The starting design is a 70-residue minibinder with three helices, and its target is a DUF11 domain-containing protein from an uncultured Methanobrevibacter species. The binder's first helix lies across the target's strands and neighboring loops, while the second meets one of those loops. Every structure and binding effect described here, however plausible, is a prediction rather than a measurement.

Target: NRAESLINVPKAADLSINKVVNVSNPNYGDLVKWTLTVRNNGPDAATNVVVTDVLPTGLIFKSSDGNYVNGKWSVGNLNVGQSRNLEIIALVNVTGSIVNTATVTGNEYDYNPNNNKASKTINVPKAADVDFDS

Starting design: SEELERAIDRETFYQLAVQFLRAIRLGDTEDIISYLDQAIGVIEESSLTLEEVRRLFEEAVEEVEEEAAQ

Predicted complex (target, then binder):
């Protein structure tokens, strides 16, 4: 809005994050693919968008298809309505429940904080779940 | 800006603290040390106050305890 710019109204952007995994019950030793999707719902363009996603214990990082370093995905700028994806490949190295969480931040005020965090749980079956007395 | 950097630092520390606590529950010594070192690094490189660090760590404890109760 040009009028808002002329009276120095701060810009705002509603950044949302979604996380999916290609398998919810992987076996120990499997590779799993996490897909993060960040979207700017507006009303203004977002700048310096960063997604923080520290891989949980039990997941060993193998690769990603984007700028993902030290648990941070540097997304950059997102125009209104624009989405970006990141794929992360990780090796499952524990059994049990693993929760992976992503949080998005940017320069512009995010008036809708309820959608800036996404979590997904996977459950890794134990080979000897009932073998405690053997 | 400084406000954005602090927000990223708070979130990064929080996530490292959660993973540190999960690594302790799992007994994964390599991950315990790794997440601890990373969390300390955030504290040293950021402008987070001791009060903020304590609050964030308490929040991380609550999250991990809630997971364990499920």
């Amino acid at each position: 809005n040009r009028a808002e710019s002329l009276i120095n109204v701060p810009k705002a952007a509603d950044l949302s994050i979604n996380k999916v995994v290609n398998v919810s019950n992987p076996n120990y030793g499997d590779l799993v693919k996490w897909t993060l999707t960040v979207r700017n719902n507006g009303p203004d363009a977002a700048t310096n968008v960063v997604v923080t996603d520290v891989l949980p214990t039990g997941l060993i990082f193998k690769s990603s298809d984007g700028n993902y370093v030290n648990g941070k995905w540097s997304v950059g700028n997102l125009n209104v309505g624009q989405s970006r994806n990141l794929e992360i490949i990780a090796l499952v190295n524990v059994t049990g429940s693993i929760v992976n969480t992503a949080t998005v931040t940017g320069n512009e005020y995010d008036y809708n904080p309820n959608n800036n965090k996404a979590s997904k749980t996977i459950n890794v079956p134990k080979a000897a779940d009932v073998d405690f007395d053997s | 800006s400084e406000e954005l950097e602090r927000a990223i630092d708070r979130e990064t520390f929080y996530q490292l603290a959660v993973q540190f606590l999960r690594a302790i529950r799992l007994g994964d010594t390599e991950d315990i040390i790794s997440y601890l070192d990373q969390a300390i690094g955030v504290i040293e490189e950021s402008s987070l106050t001791l009060e903020e660090v304590r609050r964030l760590f308490e929040e991380a404890v609550e999250e991990v305890e809630e997971e364990a109760a499920q």

Along helix 1, the binder's L4 and I8 sit near the target's N107 and V50, Q15 and L16 cover the target's V54, and Q19 reaches the loop around the target's T57. D31 and Y35, from binder helix 2, hydrogen bond to the same loop. Each trial is built on and compared with the best design so far, called the reference.

## Trial 1: L4F and L16V

Both replacements are in binder helix 1, where L4 rests against the target's N48, T105, G106 and N107, and L16 against its V54. The variant is predicted to bind far less tightly than the reference. No reliable bound arrangement emerges, and either replacement could be responsible.

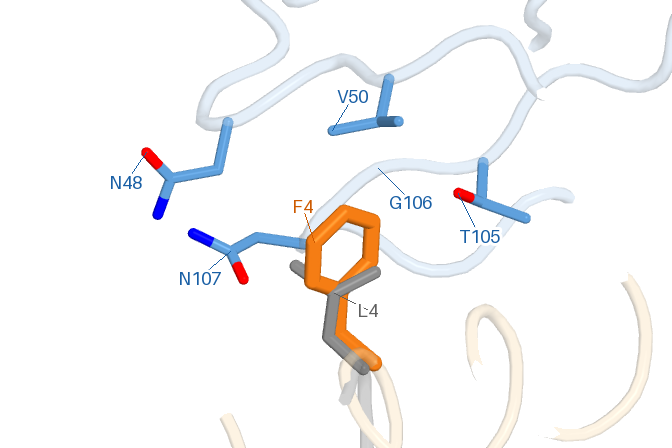
L4F laid onto the earlier pose near the target's N48, V50 and T105 to N107, with the old side chain gray, the new one orange and target residues blue. Here and below, any dashes link polar atoms that lie close in one sampled model; the discussion ignores those that don't recur across predictions.

## Trial 2: L16V

Now the binder's L16, which touches the target's V54, changes alone. Predicted affinity sinks far below the reference, again without a convincing pose, so L16V could account for the previous result by itself. Valine is shorter than leucine and less suited to a helix, and may fail to cover V54.

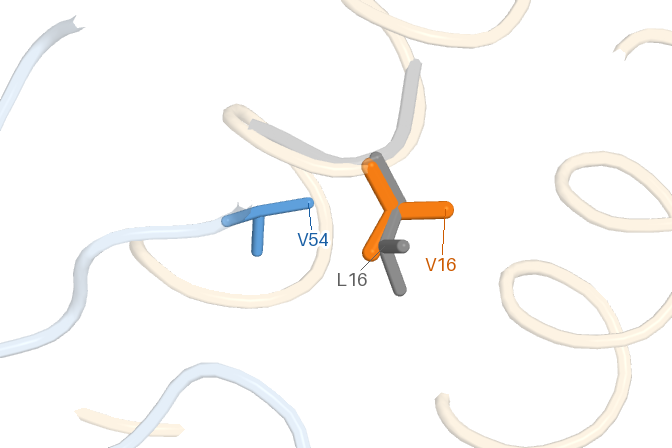
L16V laid onto the earlier pose, beside the target's V54.

## Trial 3: E67Q

The binder's E67, late in helix 3, has no lasting contact with the target. For the binder carrying E67Q, the modelled association is strongly disfavored, and its placement becomes uncertain. Contacts do not explain this. Such sensitivity hints that the starting pose is fragile.

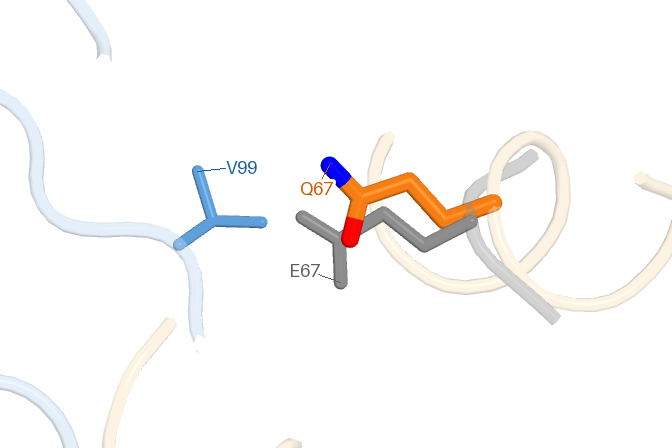
E67Q laid onto the earlier pose, with the target's V99.

## Trial 4: R22V

R22, in binder helix 1, hydrogen bonds to the backbone of the target's V99. The R22V complex is predicted to be much weaker than the reference and has no well-defined pose. Valine has neither arginine's reach nor its hydrogen bond donors, which may be the reason.

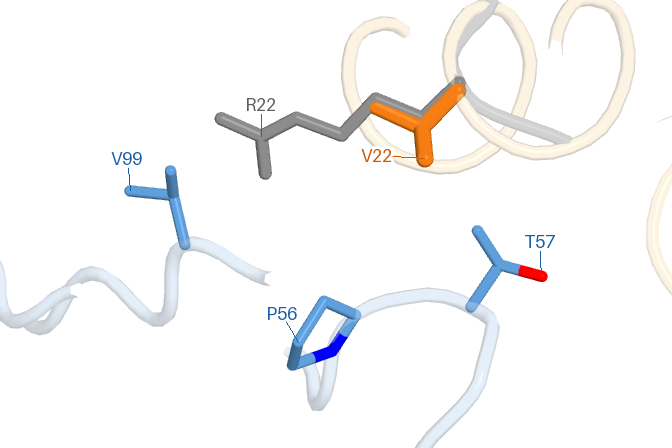
R22V laid onto the earlier pose, near the target's P56, T57 and V99.

## Trial 5: Y14R

Y14, also in binder helix 1, only grazes the target's K117. The Y14R variant's computed affinity falls far below the reference, with no dependable placement. A positive charge next to a lysine could be repulsive, though so faint a contact is thin evidence.

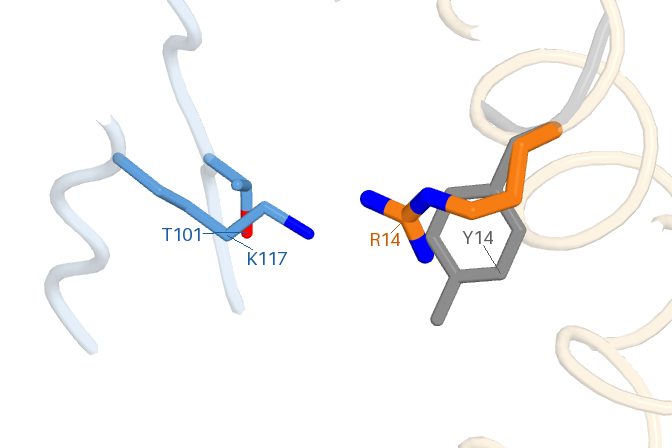
Y14R laid onto the earlier pose, near the target's T101 and K117.

## Trial 6: L4K and Q15N

The binder's L4 lies against the target's N48 and T105 to N107, while Q15 touches the target's T52 and V54 and hydrogen bonds to their backbone. With both replacements, the predicted association is heavily disfavored, and no clear pose forms. Lysine brings charge to a packing position and asparagine shortens a polar reach, but their effects cannot be separated.

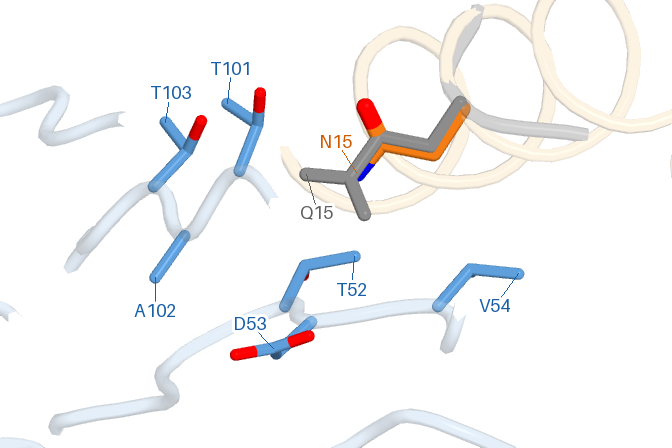
Q15N laid onto the earlier pose, near the target's T52 to V54 and T101 to T103.

## Trial 7: L50E

L50 sits in binder helix 3 and makes no regular contact with the target. The L50E variant is predicted to bind far more tightly and becomes the reference.

E50 stays clear of the target too, but the interface shifts. The binder's D9 gains a salt bridge to the target's K72, and Q19 adds hydrogen bonds to the target's T57. Meanwhile, the binder's L4 leaves the target's T105, and E11 leaves the target's T52 and T103. The effect is presumably indirect, perhaps through the binder's charge or the way its helices settle together.

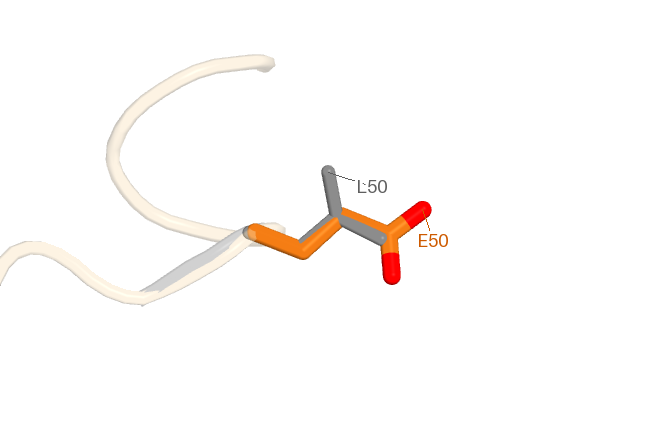
L50E, with the old binder laid onto the new pose and no target residue close enough to draw.

## Trial 8: A23V

A23, in binder helix 1, brushes the target's T57. With A23V, predicted affinity drops far below the reference. The valine does press against T57, and the binder's L4 and E11 regain some earlier contacts. However, the D9 salt bridge disappears, as do the backbone hydrogen bonds from the binder's Q19 to T57 and from its S1 to the target's N107. The extra bulk probably pushes the helix out of position.

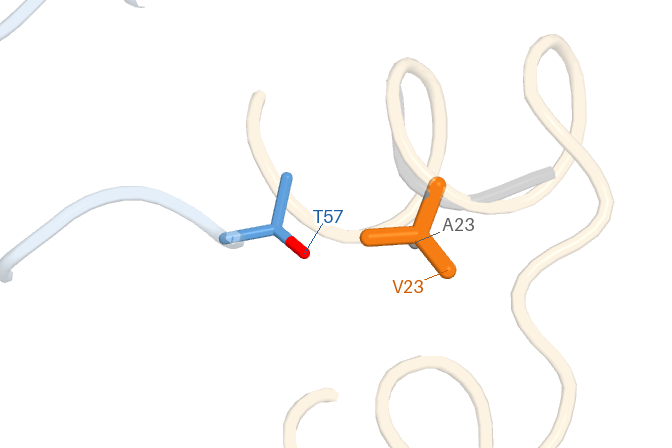
A23V beside the target's T57, with the old binder laid onto the new pose.

## Trial 9: D31Q

In the reference, D31 of binder helix 2 hydrogen bonds to the backbone of the target's G58. For the binder carrying D31Q, the modelled association is favored, and the replacement is carried forward.

Q31 bonds to the backbone of both G58 and L59 and lies against the target's T57 and I60. Glutamine is longer than aspartate and can donate as well as accept hydrogen bonds, which likely suits this exposed backbone. Elsewhere, the binder's T12 gains a hydrogen bond to the target's T52 and L26 reaches T57, while the binder's E30 loses its contact with I60 and its salt bridge to the target's K62.

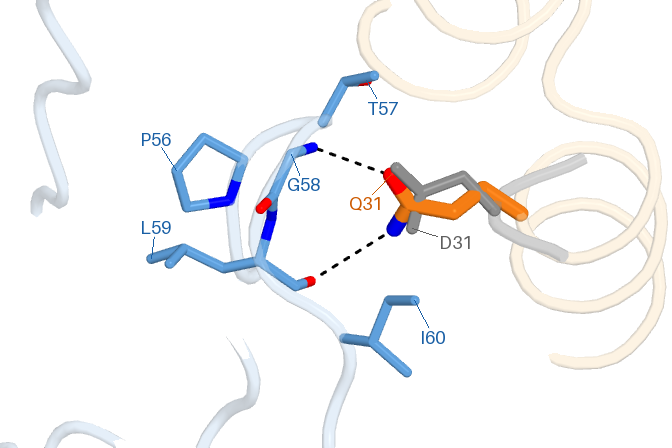
D31Q beside the target's P56, T57, G58, L59 and I60.

## Trial 10: T12V and D28S

T12, in binder helix 1, touches the target's T52 and K72 and hydrogen bonds to T52. D28, in the loop after that helix, hydrogen bonds to the target's N93. The doubly changed variant is predicted to bind more tightly and becomes the reference.

V12 keeps the packing without the hydrogen bond, and S28 only skims N93. The binder's L26 now reaches the target's V94, and E30 returns to the target's I60. Better nonpolar packing may outweigh the lost bonds, but neither replacement can be credited alone.

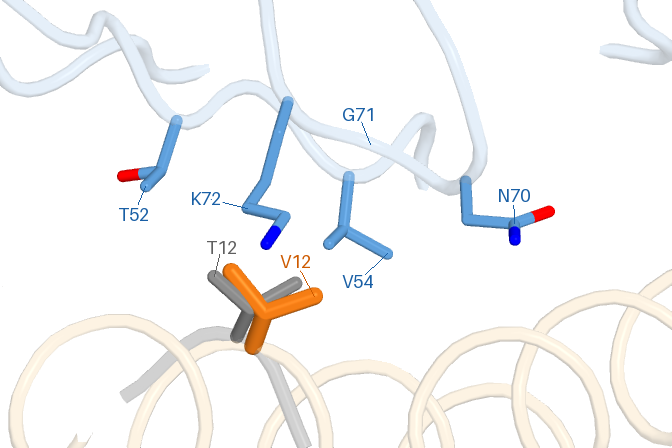
T12V among the target's T52, V54, N70, G71 and K72.

## Trial 11: I8V

I8, in binder helix 1, rests on the target's V50 and K72. The I8V variant's predicted affinity stays about level with the reference, which is kept. V8 retains K72 but no longer reaches V50, suggesting that the V50 contact adds little.

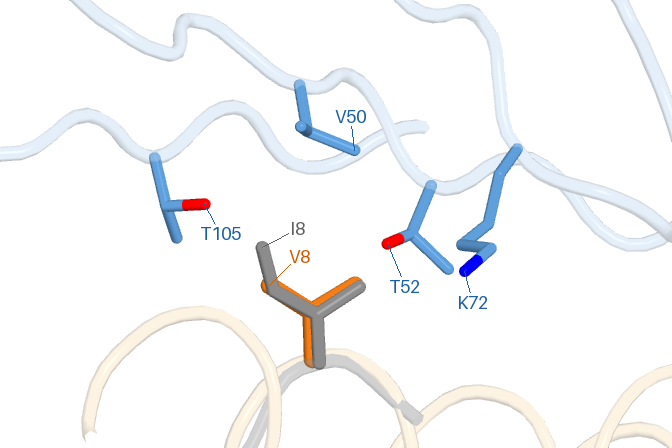
I8V near the target's V50, T52, K72 and T105.

## Trial 12: Q38N

Q38, in binder helix 2, leans on the target's N70. For the binder carrying Q38N, the computed association is strongly disfavored. N38 still touches N70, so the contacts offer no explanation. Asparagine's weaker tendency to form helices is one possibility.

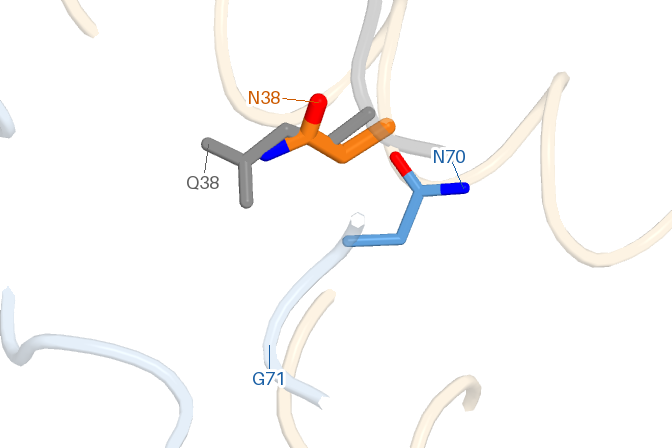
Q38N beside the target's N70 and G71.

## Trial 13: L26I

L26, at the end of binder helix 1, contacts the target's T57 and V94. The L26I variant is predicted to bind about as tightly as the reference and is not carried forward. I26 keeps T57 but loses V94, and the binder's Q31 gives up its contact with T57 and its bond to the target's L59. A similarly sized aliphatic side chain seems to be enough here.

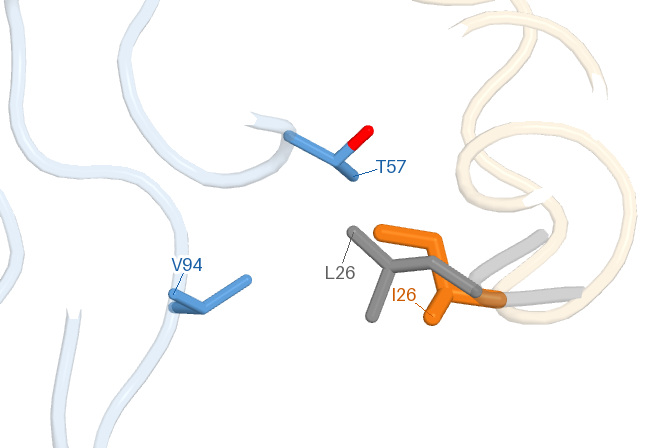
L26I near the target's T57 and V94.

## Trial 14: D9N and L26F

The binder's D9 forms the salt bridge to the target's K72, and L26 touches the target's T57 and V94. With both replacements, predicted affinity sinks far below the reference.

N9 hardly meets K72, and F26 has no stable target contact. The binder's Q31 loses its bonds to the target's G58 and L59, and E30 leaves the target's I60, while the binder's L4 and E11 recover contacts from the starting pose. The lost charge, the bulky ring or both could drive this shift.

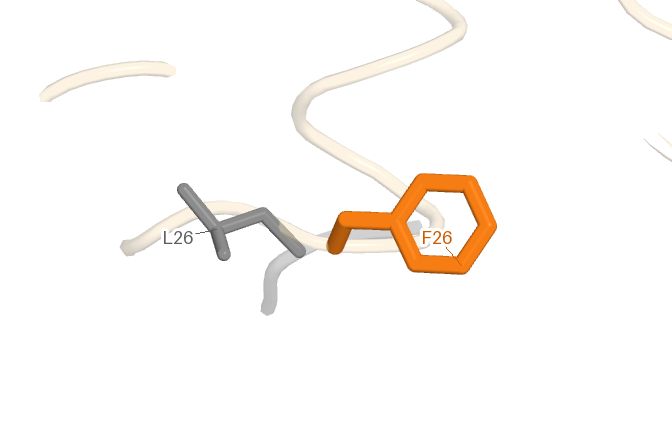
L26F, with the old binder laid onto the new pose and no target residue close enough to draw.

## Trial 15: Q19W

Q19, in binder helix 1, lies against the target's P56 and hydrogen bonds to T57 through both side chain and backbone. For the binder carrying Q19W, the predicted association is heavily disfavored, and no trustworthy pose remains. Tryptophan is probably too large for this spot and cannot reproduce the amide's bonding.

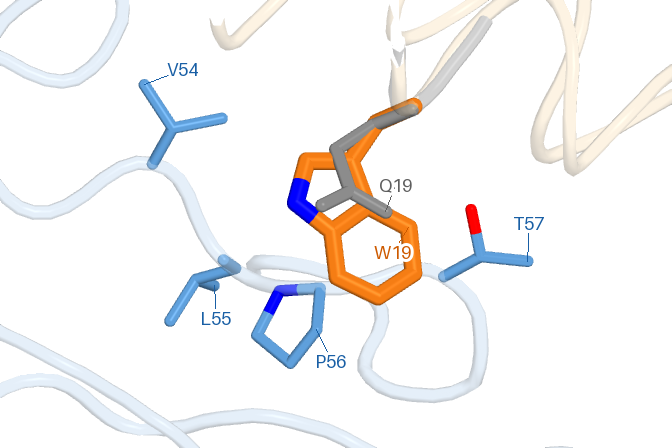
Q19W laid onto the earlier pose, beside the target's V54, L55, P56 and T57.

## Trial 16: Q15A

In the reference, Q15 of binder helix 1 touches the target's V54, without the hydrogen bonds it made at the start. The Q15A complex is modelled as about equally tight, so the reference stands. A15 still reaches V54, suggesting that a small, helix-friendly residue suffices in this pose.

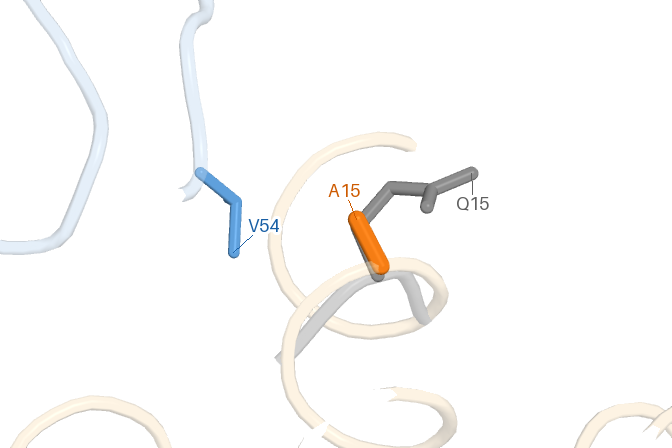
Q15A beside the target's V54.

## Trial 17: D9P

D9, in binder helix 1, pairs with the target's K72. The D9P variant's predicted affinity falls far below the reference. P9 makes no sustained target contact, although the binder's L4 regains the target's N48. Proline removes the charge and also tends to disrupt a helix, and either could explain the loss.

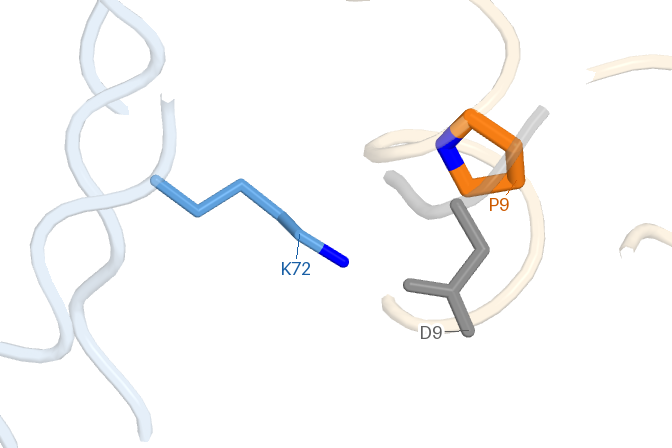
D9P near the target's K72.

## What this target wants

The best design comes from trial 10 and carries T12V, D28S, D31Q and L50E. It is predicted to bind far better than the start, with a confidently modelled interface.

Final design: SEELERAIDREVFYQLAVQFLRAIRLGSTEQIISYLDQAIGVIEESSLTEEEVRRLFEEAVEEVEEEAAQ

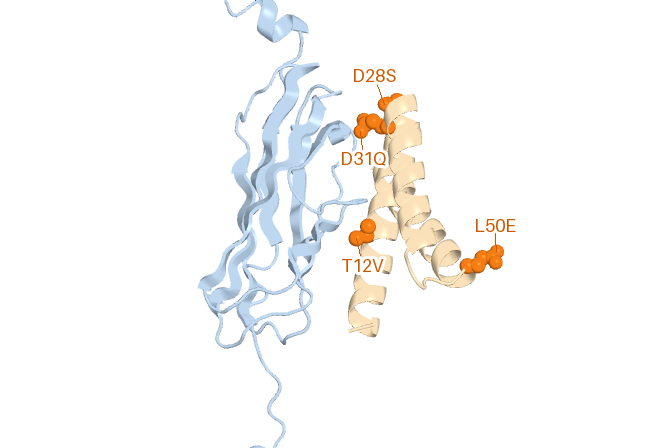
The final complex, with the target pale blue, the binder pale orange and side chains that differ from the start shown as orange spheres.

The predictions favor a binder that grips the target's loop from L55 to I60 with hydrogen bonds, many of them to its backbone. Binder glutamines at 19 and 31 serve this role, alongside Y35, whose replacement is untested. Next to them, the models favor a small residue at 23 and leucine or isoleucine at 26.

Along the rest of helix 1, they favor aliphatic side chains at 8, 12 and 16 facing the target's T52, V54 and K72, with aspartate at 9 to pair with that lysine. Valine at 8 and alanine at 15 are each tolerated. Glutamine is preferred to asparagine at 38, and glutamate to leucine at 50, even though that position lies off the interface.

The predictions argue against added bulk at 19 or 23 and proline at 9. They also disfavor valine at 16 or 22, arginine at 14 and glutamine at 67, though these were tried only on the apparently fragile starting design.